# A nanobody against an Hpt domain protein

The target is an Hpt domain-containing protein from Aureimonas ureilytica: MKMSSCSQDLPVFDRTILLTNCGGDETLVGEIEGLLLAQLSVARRSLREVAPDERMGIAHALKGTARSCGALRLGDLAARLEGEPEAEENVASVTEAILSLEETLRADLACVTGAG

The starting nanobody, numbered sequentially along its chain, is: QVQLQESGGGLVQAGGSLRLSCAASGRTSSIQTVGWFRQAPGKEREFVAAISWSEGSTYDADSVKGRFAISRDNAKNTVYLQMNSLKPEDTAVYYCAALVLVSLGGRPILRVYWGQGTQVTVSS

Backbone model:
Amino acid sequence: MKMSSCSQDLPVFDRTILLTNCGGDETLVGEIEGLLLAQLSVARRSLREVAPDERMGIAHALKGTARSCGALRLGDLAARLEGEPEAEENVASVTEAILSLEETLRADLACVTGAG
Amino acid sequence: QVQLQESGGGLVQAGGSLRLSCAASGRTSSIQTVGWFRQAPGKEREFVAAISWSEGSTYDADSVKGRFAISRDNAKNTVYLQMNSLKPEDTAVYYCAALVLVSLGGRPILRVYWGQGTQVTVSS
């Protein structure tokens, strides 16, 4: 077991957190990953289109979801966007983190469905 | 904690339409996303569409894009799946699923709650 650092270098996706929260149930992990991919796609597209006050709502939802599934980098960046929704660099950072998480989840979901 | 009840399934001819409903009850304030999945005989369950519970933003799988539309009636805590231009390949049991954020010992975790499913059969 490796302890995570308290620095700014948070992981894109700590699968151990999600799997532990699913009680070791790999099928449940895949189901959650599918719903997460949908939520992330919607959030990414919405952030491009909405004003700063609407960004706060999106960021709040992302923060909770990300931290619960082990996406600690996105969770931290979403918290920053929630606190400073008018800062365009925070939107860019969250968008990039969403794209990284989507890529990671798609790869994990392919493994869960038995591409072996 | 969250209960989901699907309805609206049935038999329809190809090219026809159906509207599925998913009524949510219980601790619905904890719901993050509601989605529809489907499972045809002998196949794995596949994602169809999802809607953000609080914001109403939607996402559709490529296989149904342009034909299916998900929506929410906030007053009724109900999510709908409007299915148009139905094909025999859409024949499946359709399941409503809710992604819920719950607290376990002060720690937030995700759970999925499933409905019982509703059969959709599209005949040639």
């Amino acid at each position: 077991m490796k302890m995570s650092s308290c620095s700014q270098d948070l992981p894109v996706f700590d699968r151990t957190i999600l799997l532990t929260n699913c009680g070791g149930d790999e099928t449940l992990v895949g189901e959650i990953e599918g719903l997460l991919l949908a939520q992330l796609s919607v959030a990414r597209r919405s952030l491009r289109e909405v004003a700063p006050d609407e960004r706060m709502g999106i960021a709040h939802a992302l923060k909770g979801t990300a931290r619960s599934c082990g996406a600690l980098r996105l969770g931290d960046l979403a918290a920053r966007l929630e606190g400073e929704p008018e800062a365009e660099e925070n939107v860019a950072s969250v968008t990039e983190a969403i794209l990284s998480l989507e890529e990671t989840l798609r790869a994990d979901l392919a493994c869960v469905t038995g591409a072996g | 904690q969250v209960q989901l009840q699907e309805s609206g399934g049935g038999l329809v001819q190809a090219g026809g339409s159906l509207r599925l409903s998913c009524a949510a009850s219980g601790r619905t304030s904890s719901i993050q996303t509601v989605g529809w999945f489907r499972q045809a005989p002998g196949k794995e369950r596949e994602f169809v569409a999802a809607i953000s519970w609080s914001e109403g933003s939607t996402y559709d799988a490529d296989s149904v894009k342009g034909r299916f539309a998900i929506s929410r009636d906030n007053a009724k805590n109900t999510v709908y799946l409007q299915m148009n231009s139905l094909k025999p390949e859409d024949t499946a049991v359709y399941y409503c699923a809710a992604l819920v954020l719950v607290s376990l010992g002060g720690r937030p975790i995700l759970r999925v709650y499933w409905g019982q499913g509703t059969q959709v059969t599209v005949s040639s």

The site is helical. The target's Ile32, Leu35 and Cys69 meet CDR3, its Ser41, Val42, Arg45 and Ser46 meet CDR2, and the nanobody's framework covers the target's Glu31, Leu35 and Ala38. Every structure and every effect on binding here comes from a computer model, and none is measured.

Each round edits the parent, the best design so far. Edited residues always belong to the nanobody, and the partners they touch belong to the target.

## CDR2 and CDR3 along the helices

What follows from editing Ala50 to Gly and Leu101 to Phe, when the alanine grazes the target's Ala38 and the leucine rests on Gly64?

The pair is predicted to impair binding severely, leaving no reliable pose. Glycine may loosen CDR2, or the ring may crowd the helix at Gly64.

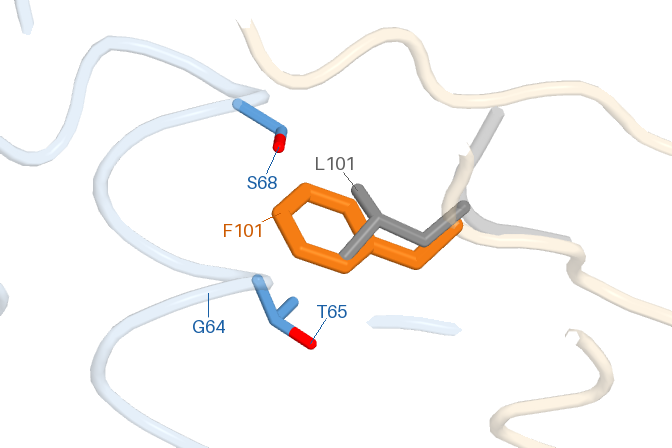
Leu101 to Phe is overlaid on the parent's pose near the target's Gly64, Thr65 and Ser68, with the old side chain gray, the new one orange and target residues blue. Dashes in these pictures mark polar contacts in a single prediction; the text follows the consensus of the predictions, so the two can differ.

Arg107 hydrogen-bonds to the target's Asn21. How does Arg107 to Leu fare?

It is predicted to impair binding. Leucine finds no lasting partner, and CDR2 loses its hydrogen bond to the target's Ile58 backbone and the packing of Tyr59 on Val42. Removing a polar anchor may shift the whole nanobody.

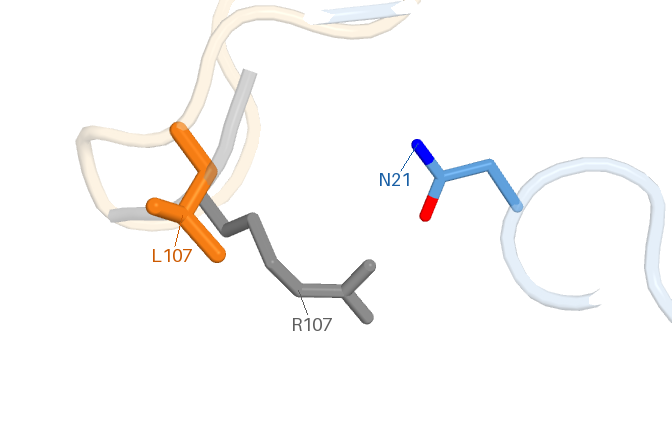
Arg107 to Leu is shown beside the target's Asn21.

Tyr59 lies against the target's Ser41, Val42 and Arg45, Pro108 skims Asn21 and Ser68, and Leu110 contacts Ile32, Thr65, Ser68 and Cys69. What do Tyr59 to Thr, Pro108 to Gly and Leu110 to Val do together?

They are predicted to improve binding, and all enter the parent. Thr59 hydrogen-bonds to the target's Ser41 and Arg45, the Gly108 backbone bonds to Ser68, and Val110 keeps only Ile32 and Cys69. The new bonds may outweigh the lost packing, though no single edit can take the credit.

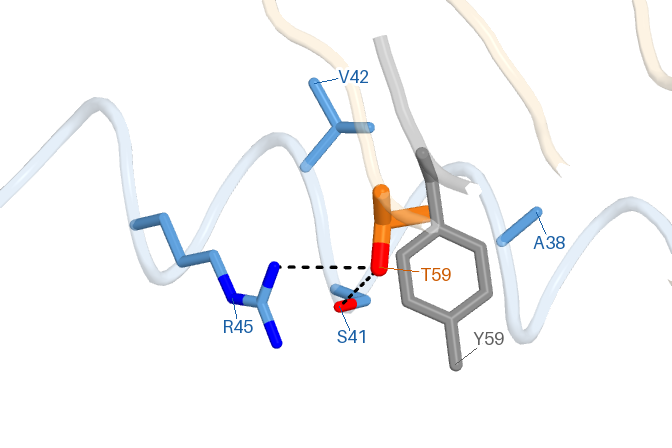
Tyr59 to Thr is shown with the target's Ser41, Val42 and Arg45.

## Around the target's Gln39 and Val42

Thr33, Ser52 and Arg107 now only brush the target's Gln39, Val42 and Asn21, respectively. What happens with Thr33 to Asp, Ser52 to Arg and Arg107 to Asp?

The set is predicted to impair binding heavily, with no dependable pose. Charges at 33 and 52 may be shielded from water without finding partners.

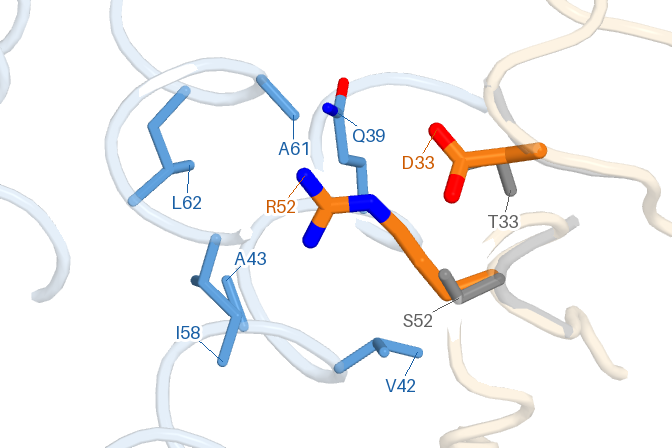
Thr33 to Asp and Ser52 to Arg are overlaid on the parent's pose near the target's Gln39, Val42 and Ile58.

What about Thr33 to Lys alone, at that same light contact with the target's Gln39?

This edit is predicted to impair binding sharply, and the model cannot place the nanobody with confidence. A long, charged side chain probably fits poorly here.

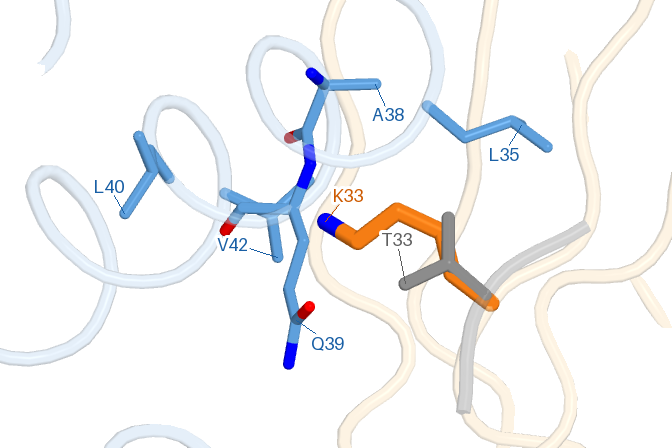
Thr33 to Lys is overlaid on the parent's pose near the target's Leu35, Gln39 and Val42.

Gln32 sits lightly against the target's Gln39, Ala61 and Thr65, and Ser57 hydrogen-bonds to Ser46. How do Gln32 to Phe and Ser57 to Tyr perform?

They are predicted to impair binding greatly, and no trustworthy pose emerges. Either ring could be too bulky.

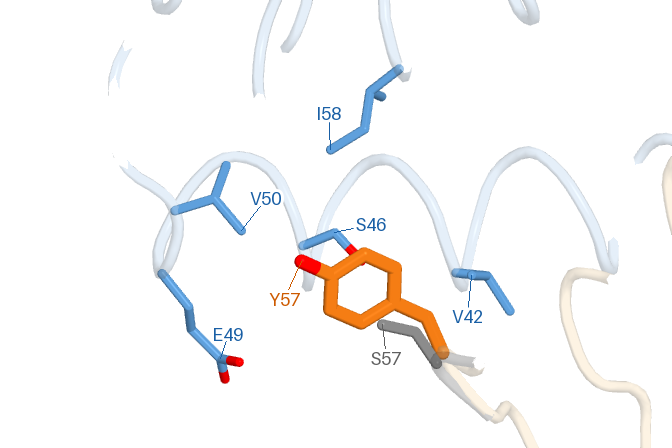
Ser57 to Tyr is overlaid on the parent's pose near the target's Val42, Ser46 and Ile58.

## The target's Leu35 and the CDR2 edge

Ala97 presses on the target's Leu35. What does Ala97 to Leu do?

It is predicted to impair binding severely, leaving the pose uncertain. Alanine probably already fills the available space.

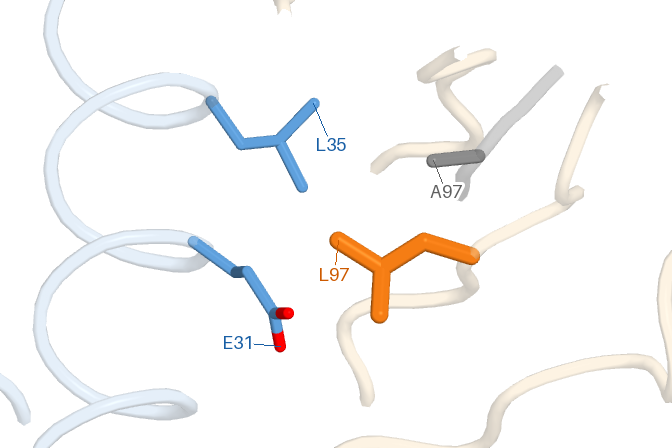
Ala97 to Leu is shown with the target's Glu31 and Leu35.

Thr59 bonds to the target's Ser41 and Arg45 and touches Val42, while Leu99 rests on Leu35. What comes of Thr59 to Ile with Leu99 to Gln?

The combination is predicted to impair binding badly and gives no reliable pose. Isoleucine cannot make threonine's side-chain hydrogen bonds, and glutamine brings a polar group to a greasy contact. Either could be responsible.

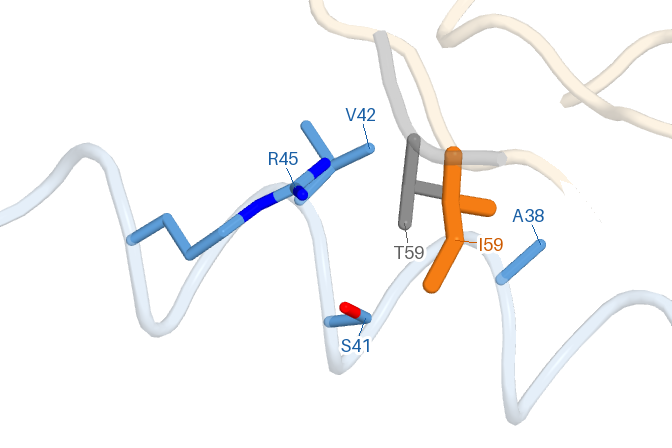
Thr59 to Ile is shown with the target's Ser41, Val42 and Arg45.

Ser57 bonds to the target's Ser46, and Thr58 grazes Val42 and Arg45. What is the effect of Ser57 to Ile and Thr58 to Val?

These edits are predicted to impair binding strongly, with no credible pose. Both remove hydroxyls, which this partly polar edge may prefer.

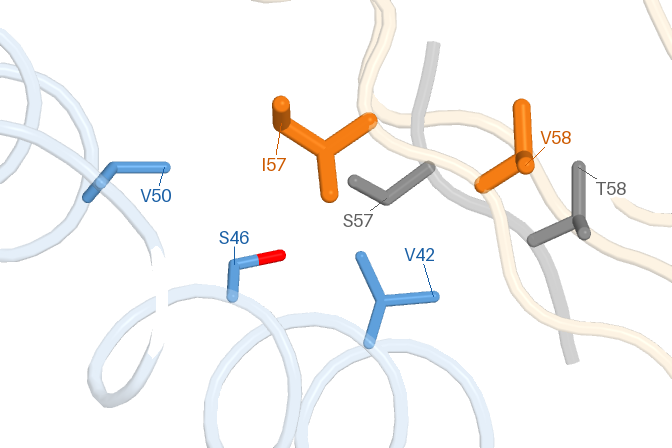
Ser57 to Ile and Thr58 to Val are shown near the target's Val42 and Ser46.

With Leu99 on the target's Leu35 and the Gly108 backbone bonded to Ser68, how do Leu99 to Ile and Gly108 to Asn fare?

They are predicted to impair binding by a wide margin, and the pose is unresolved. Isoleucine branches closer to the backbone and may pack differently, while asparagine may restrict the loop.

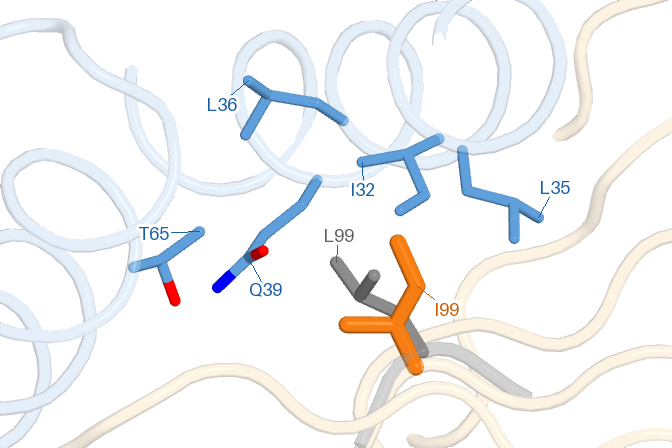
Leu99 to Ile is shown among the target's Ile32, Leu35 and Leu36.

## The patch at the target's Ile32 and Cys69

Thr33 brushes the target's Gln39, and Val110 contacts Ile32 and Cys69. What follows from Thr33 to Val and Val110 to Leu?

The pair is predicted to improve binding, and both edits are carried forward. Val33 settles against the target's Gln39, and Leu110 reaches Thr65 and Ser68 again. Fuller nonpolar packing at either position is a likely reason.

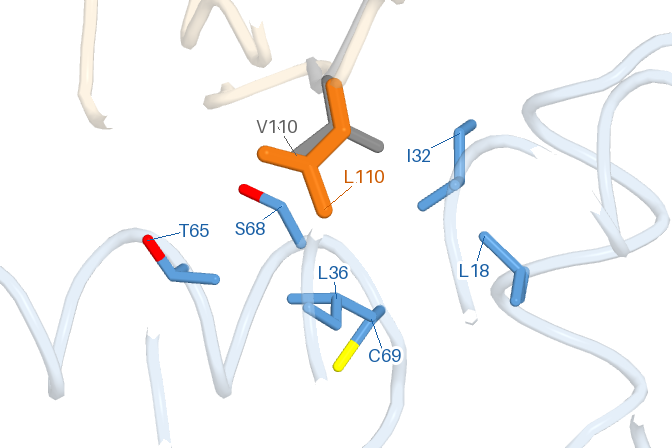
Val110 to Leu is shown with the target's Ile32, Thr65, Ser68 and Cys69.

Glu55 leans on the target's Ile58, and Leu110 spans Ile32, Thr65, Ser68 and Cys69. What do Glu55 to Ile and Leu110 to Met bring?

They are predicted to impair binding greatly. Ile55 still touches the target's Ile58, Met110 loses only Thr65, and the nanobody's Leu99 gains Ile32. Such modest shifts do not explain the drop.

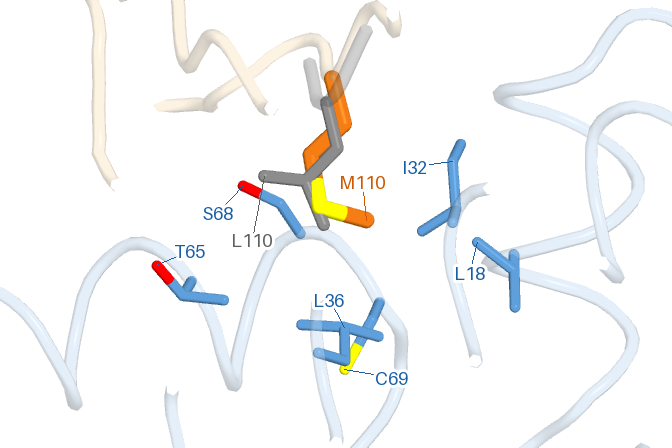
Leu110 to Met is shown with the target's Ile32, Thr65, Ser68 and Cys69.

## Contacts at the target's Ser46, Ser68 and Leu35

Ser57 bonds to the target's Ser46, the Gly108 backbone bonds to Ser68, and Ile109 skims Ser68. How do Ser57 to Asp, Gly108 to Val and Ile109 to Gln perform?

Together they are predicted to impair binding heavily. Asp57 trades the Ser46 bond for contact with the target's Val42, while positions 108 and 109 keep their contacts. The nanobody's Arg45 even gains a salt bridge to the target's Glu31. A charge against nonpolar Val42, or strain at 108, may cost more than that bridge repays.

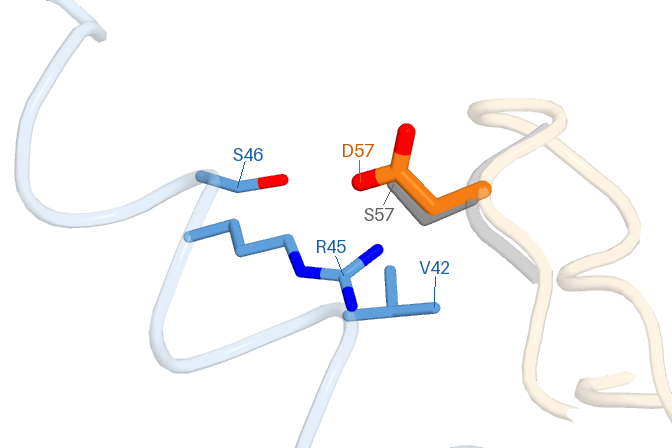
Ser57 to Asp is shown with the target's Val42, Arg45 and Ser46, the parent overlaid on the variant's pose.

Leu99 now covers the target's Leu35 and Leu36, and Leu101 rests on Gly64. What happens with Leu99 to Met and Leu101 to Val?

The edits are predicted to impair binding sharply, with no dependable pose. Both stay hydrophobic, suggesting that shape matters in at least one place.

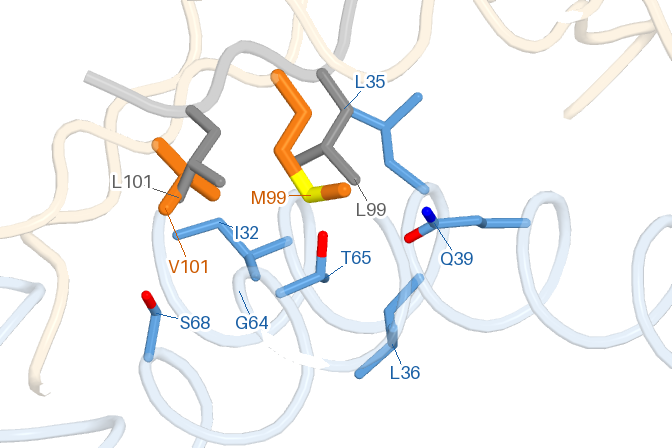
Leu99 to Met and Leu101 to Val are shown near the target's Leu35, Leu36 and Gly64.

Leu99 meets the target's Leu35 and Leu36, Arg111 grazes Asn21, and Val112 contacts Glu31, Ile32 and Leu35. What about Leu99 to Ile, Arg111 to Leu and Val112 to Phe?

This set is predicted to impair binding severely, and the placement becomes uncertain. The ring may overfill the space at 112, although the other edits could contribute.

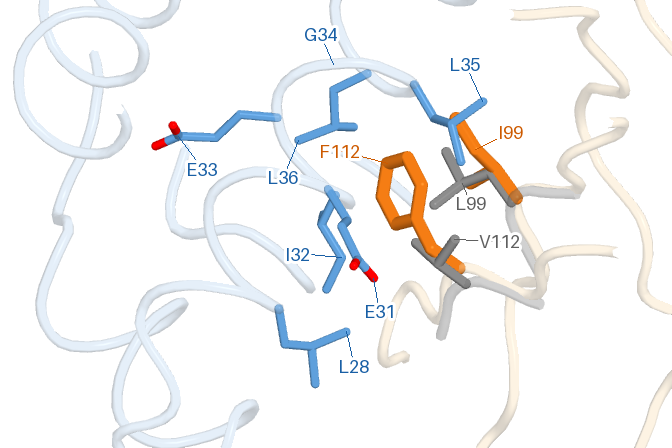
Val112 to Phe and Leu99 to Ile are overlaid on the parent's pose near the target's Glu31, Ile32 and Leu35.

## Around the target's Ser41, Leu35 and Asn21

Thr59 hydrogen-bonds to the target's Ser41 and lies against Val42. What does Thr59 to Asp do?

It is predicted to improve binding greatly and joins the parent. Asp59 keeps those contacts and adds packing on the target's Arg45, while the Leu110 backbone gains a hydrogen bond to Asn21. A negative charge probably suits the neighboring arginine, though no salt bridge appears.

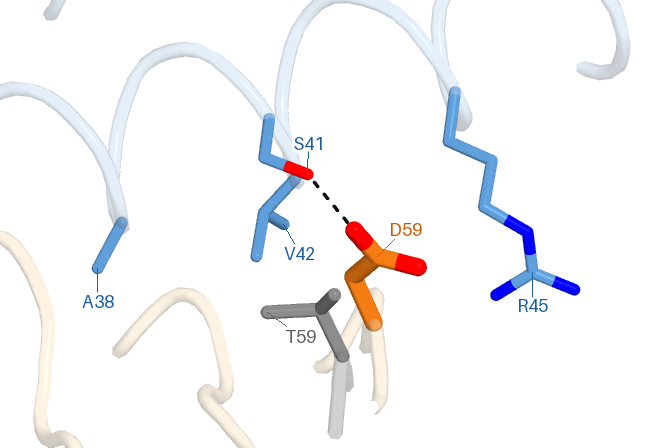
Thr59 to Asp is shown with the target's Ser41, Val42 and Arg45.

Ala97 touches the target's Leu35, and Ile109 skims Asn21 and Ser68. How do Ala97 to Ser and Ile109 to Val fare?

They are predicted to leave binding about the same, so the parent stays. The contacts persist, presumably because serine is still small and position 109 is peripheral.

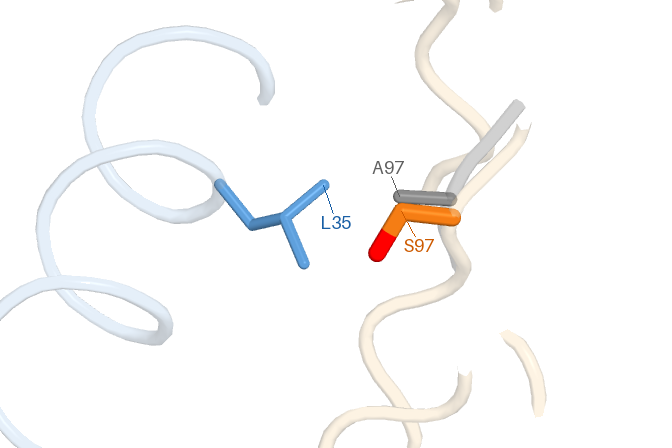
Ala97 to Ser is shown beside the target's Leu35.

Leu110 nestles against the target's Ile32, Ser68 and Cys69, its backbone bonded to Asn21. What follows from Leu110 to Trp?

The edit is predicted to impair binding drastically, leaving no reliable pose. Tryptophan is probably too large for this recess.

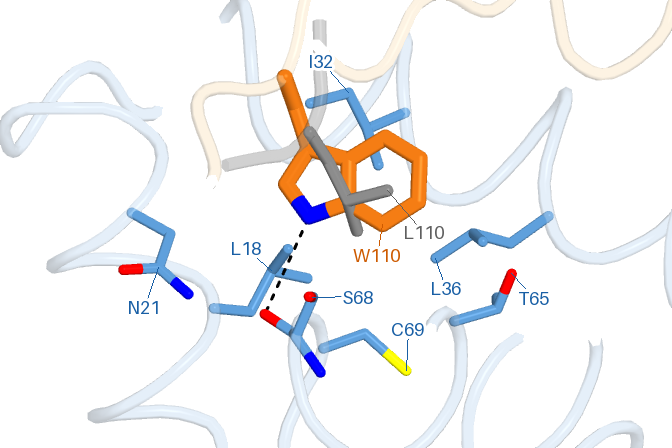
Leu110 to Trp is shown among the target's Asn21, Ile32, Ser68 and Cys69.

With the same contacts at the outset, what does Leu110 to Asn do?

It is predicted to impair binding greatly. Asn110 keeps the target's Ile32 and bonds to the Thr65 backbone, but loses Asn21, Ser68 and Cys69. The nanobody's Asp59 and Leu99 also stop packing on the target's Ser41 and Leu36, respectively. The new bond apparently cannot replace a hydrophobic fit.

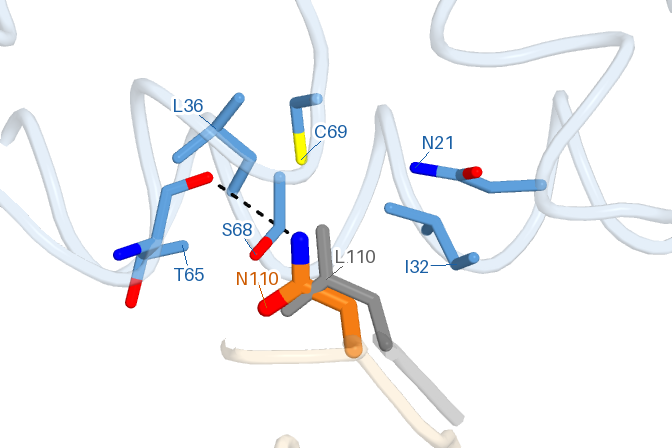
Leu110 to Asn is shown among the target's Ile32, Thr65, Ser68 and Cys69.

## What the predictions favor

The best design differs from the start by Thr33 to Val, Tyr59 to Asp and Pro108 to Gly. It has a confidently modelled interface and is predicted to bind far better than the start.

Its sequence is: QVQLQESGGGLVQAGGSLRLSCAASGRTSSIQVVGWFRQAPGKEREFVAAISWSEGSTDDADSVKGRFAISRDNAKNTVYLQMNSLKPEDTAVYYCAALVLVSLGGRGILRVYWGQGTQVTVSS

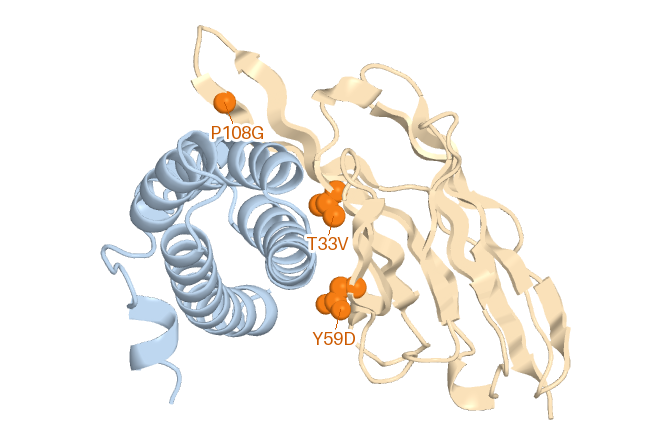
The whole final complex is shown with the target pale blue, the nanobody pale orange and the side chains that differ from the start as orange spheres.

The predictions favor close nonpolar packing on the target's Ile32, Leu35, Leu36 and Cys69, supplied by the nanobody's Phe37, Ala97, Leu99, Leu110 and Val112. Position 97 should stay small, and position 110 suits a medium aliphatic side chain. Every variant that replaces Leu99 or Leu101 does poorly, though always alongside other edits.

Around that core, the predictions favor aspartate at the nanobody's position 59, facing the target's Ser41 and Arg45. The nanobody's Trp114 bonds to the target's Glu31, and its Gly108 and Leu110 backbones bond to Ser68 and Asn21. A compact, uncharged residue fits position 33, and keeping Ser57 and Arg107 is the safer choice.

The things to avoid are extra bulk at the nanobody's position 97, a large ring or polar amide at 110, and a long charged side chain at 33.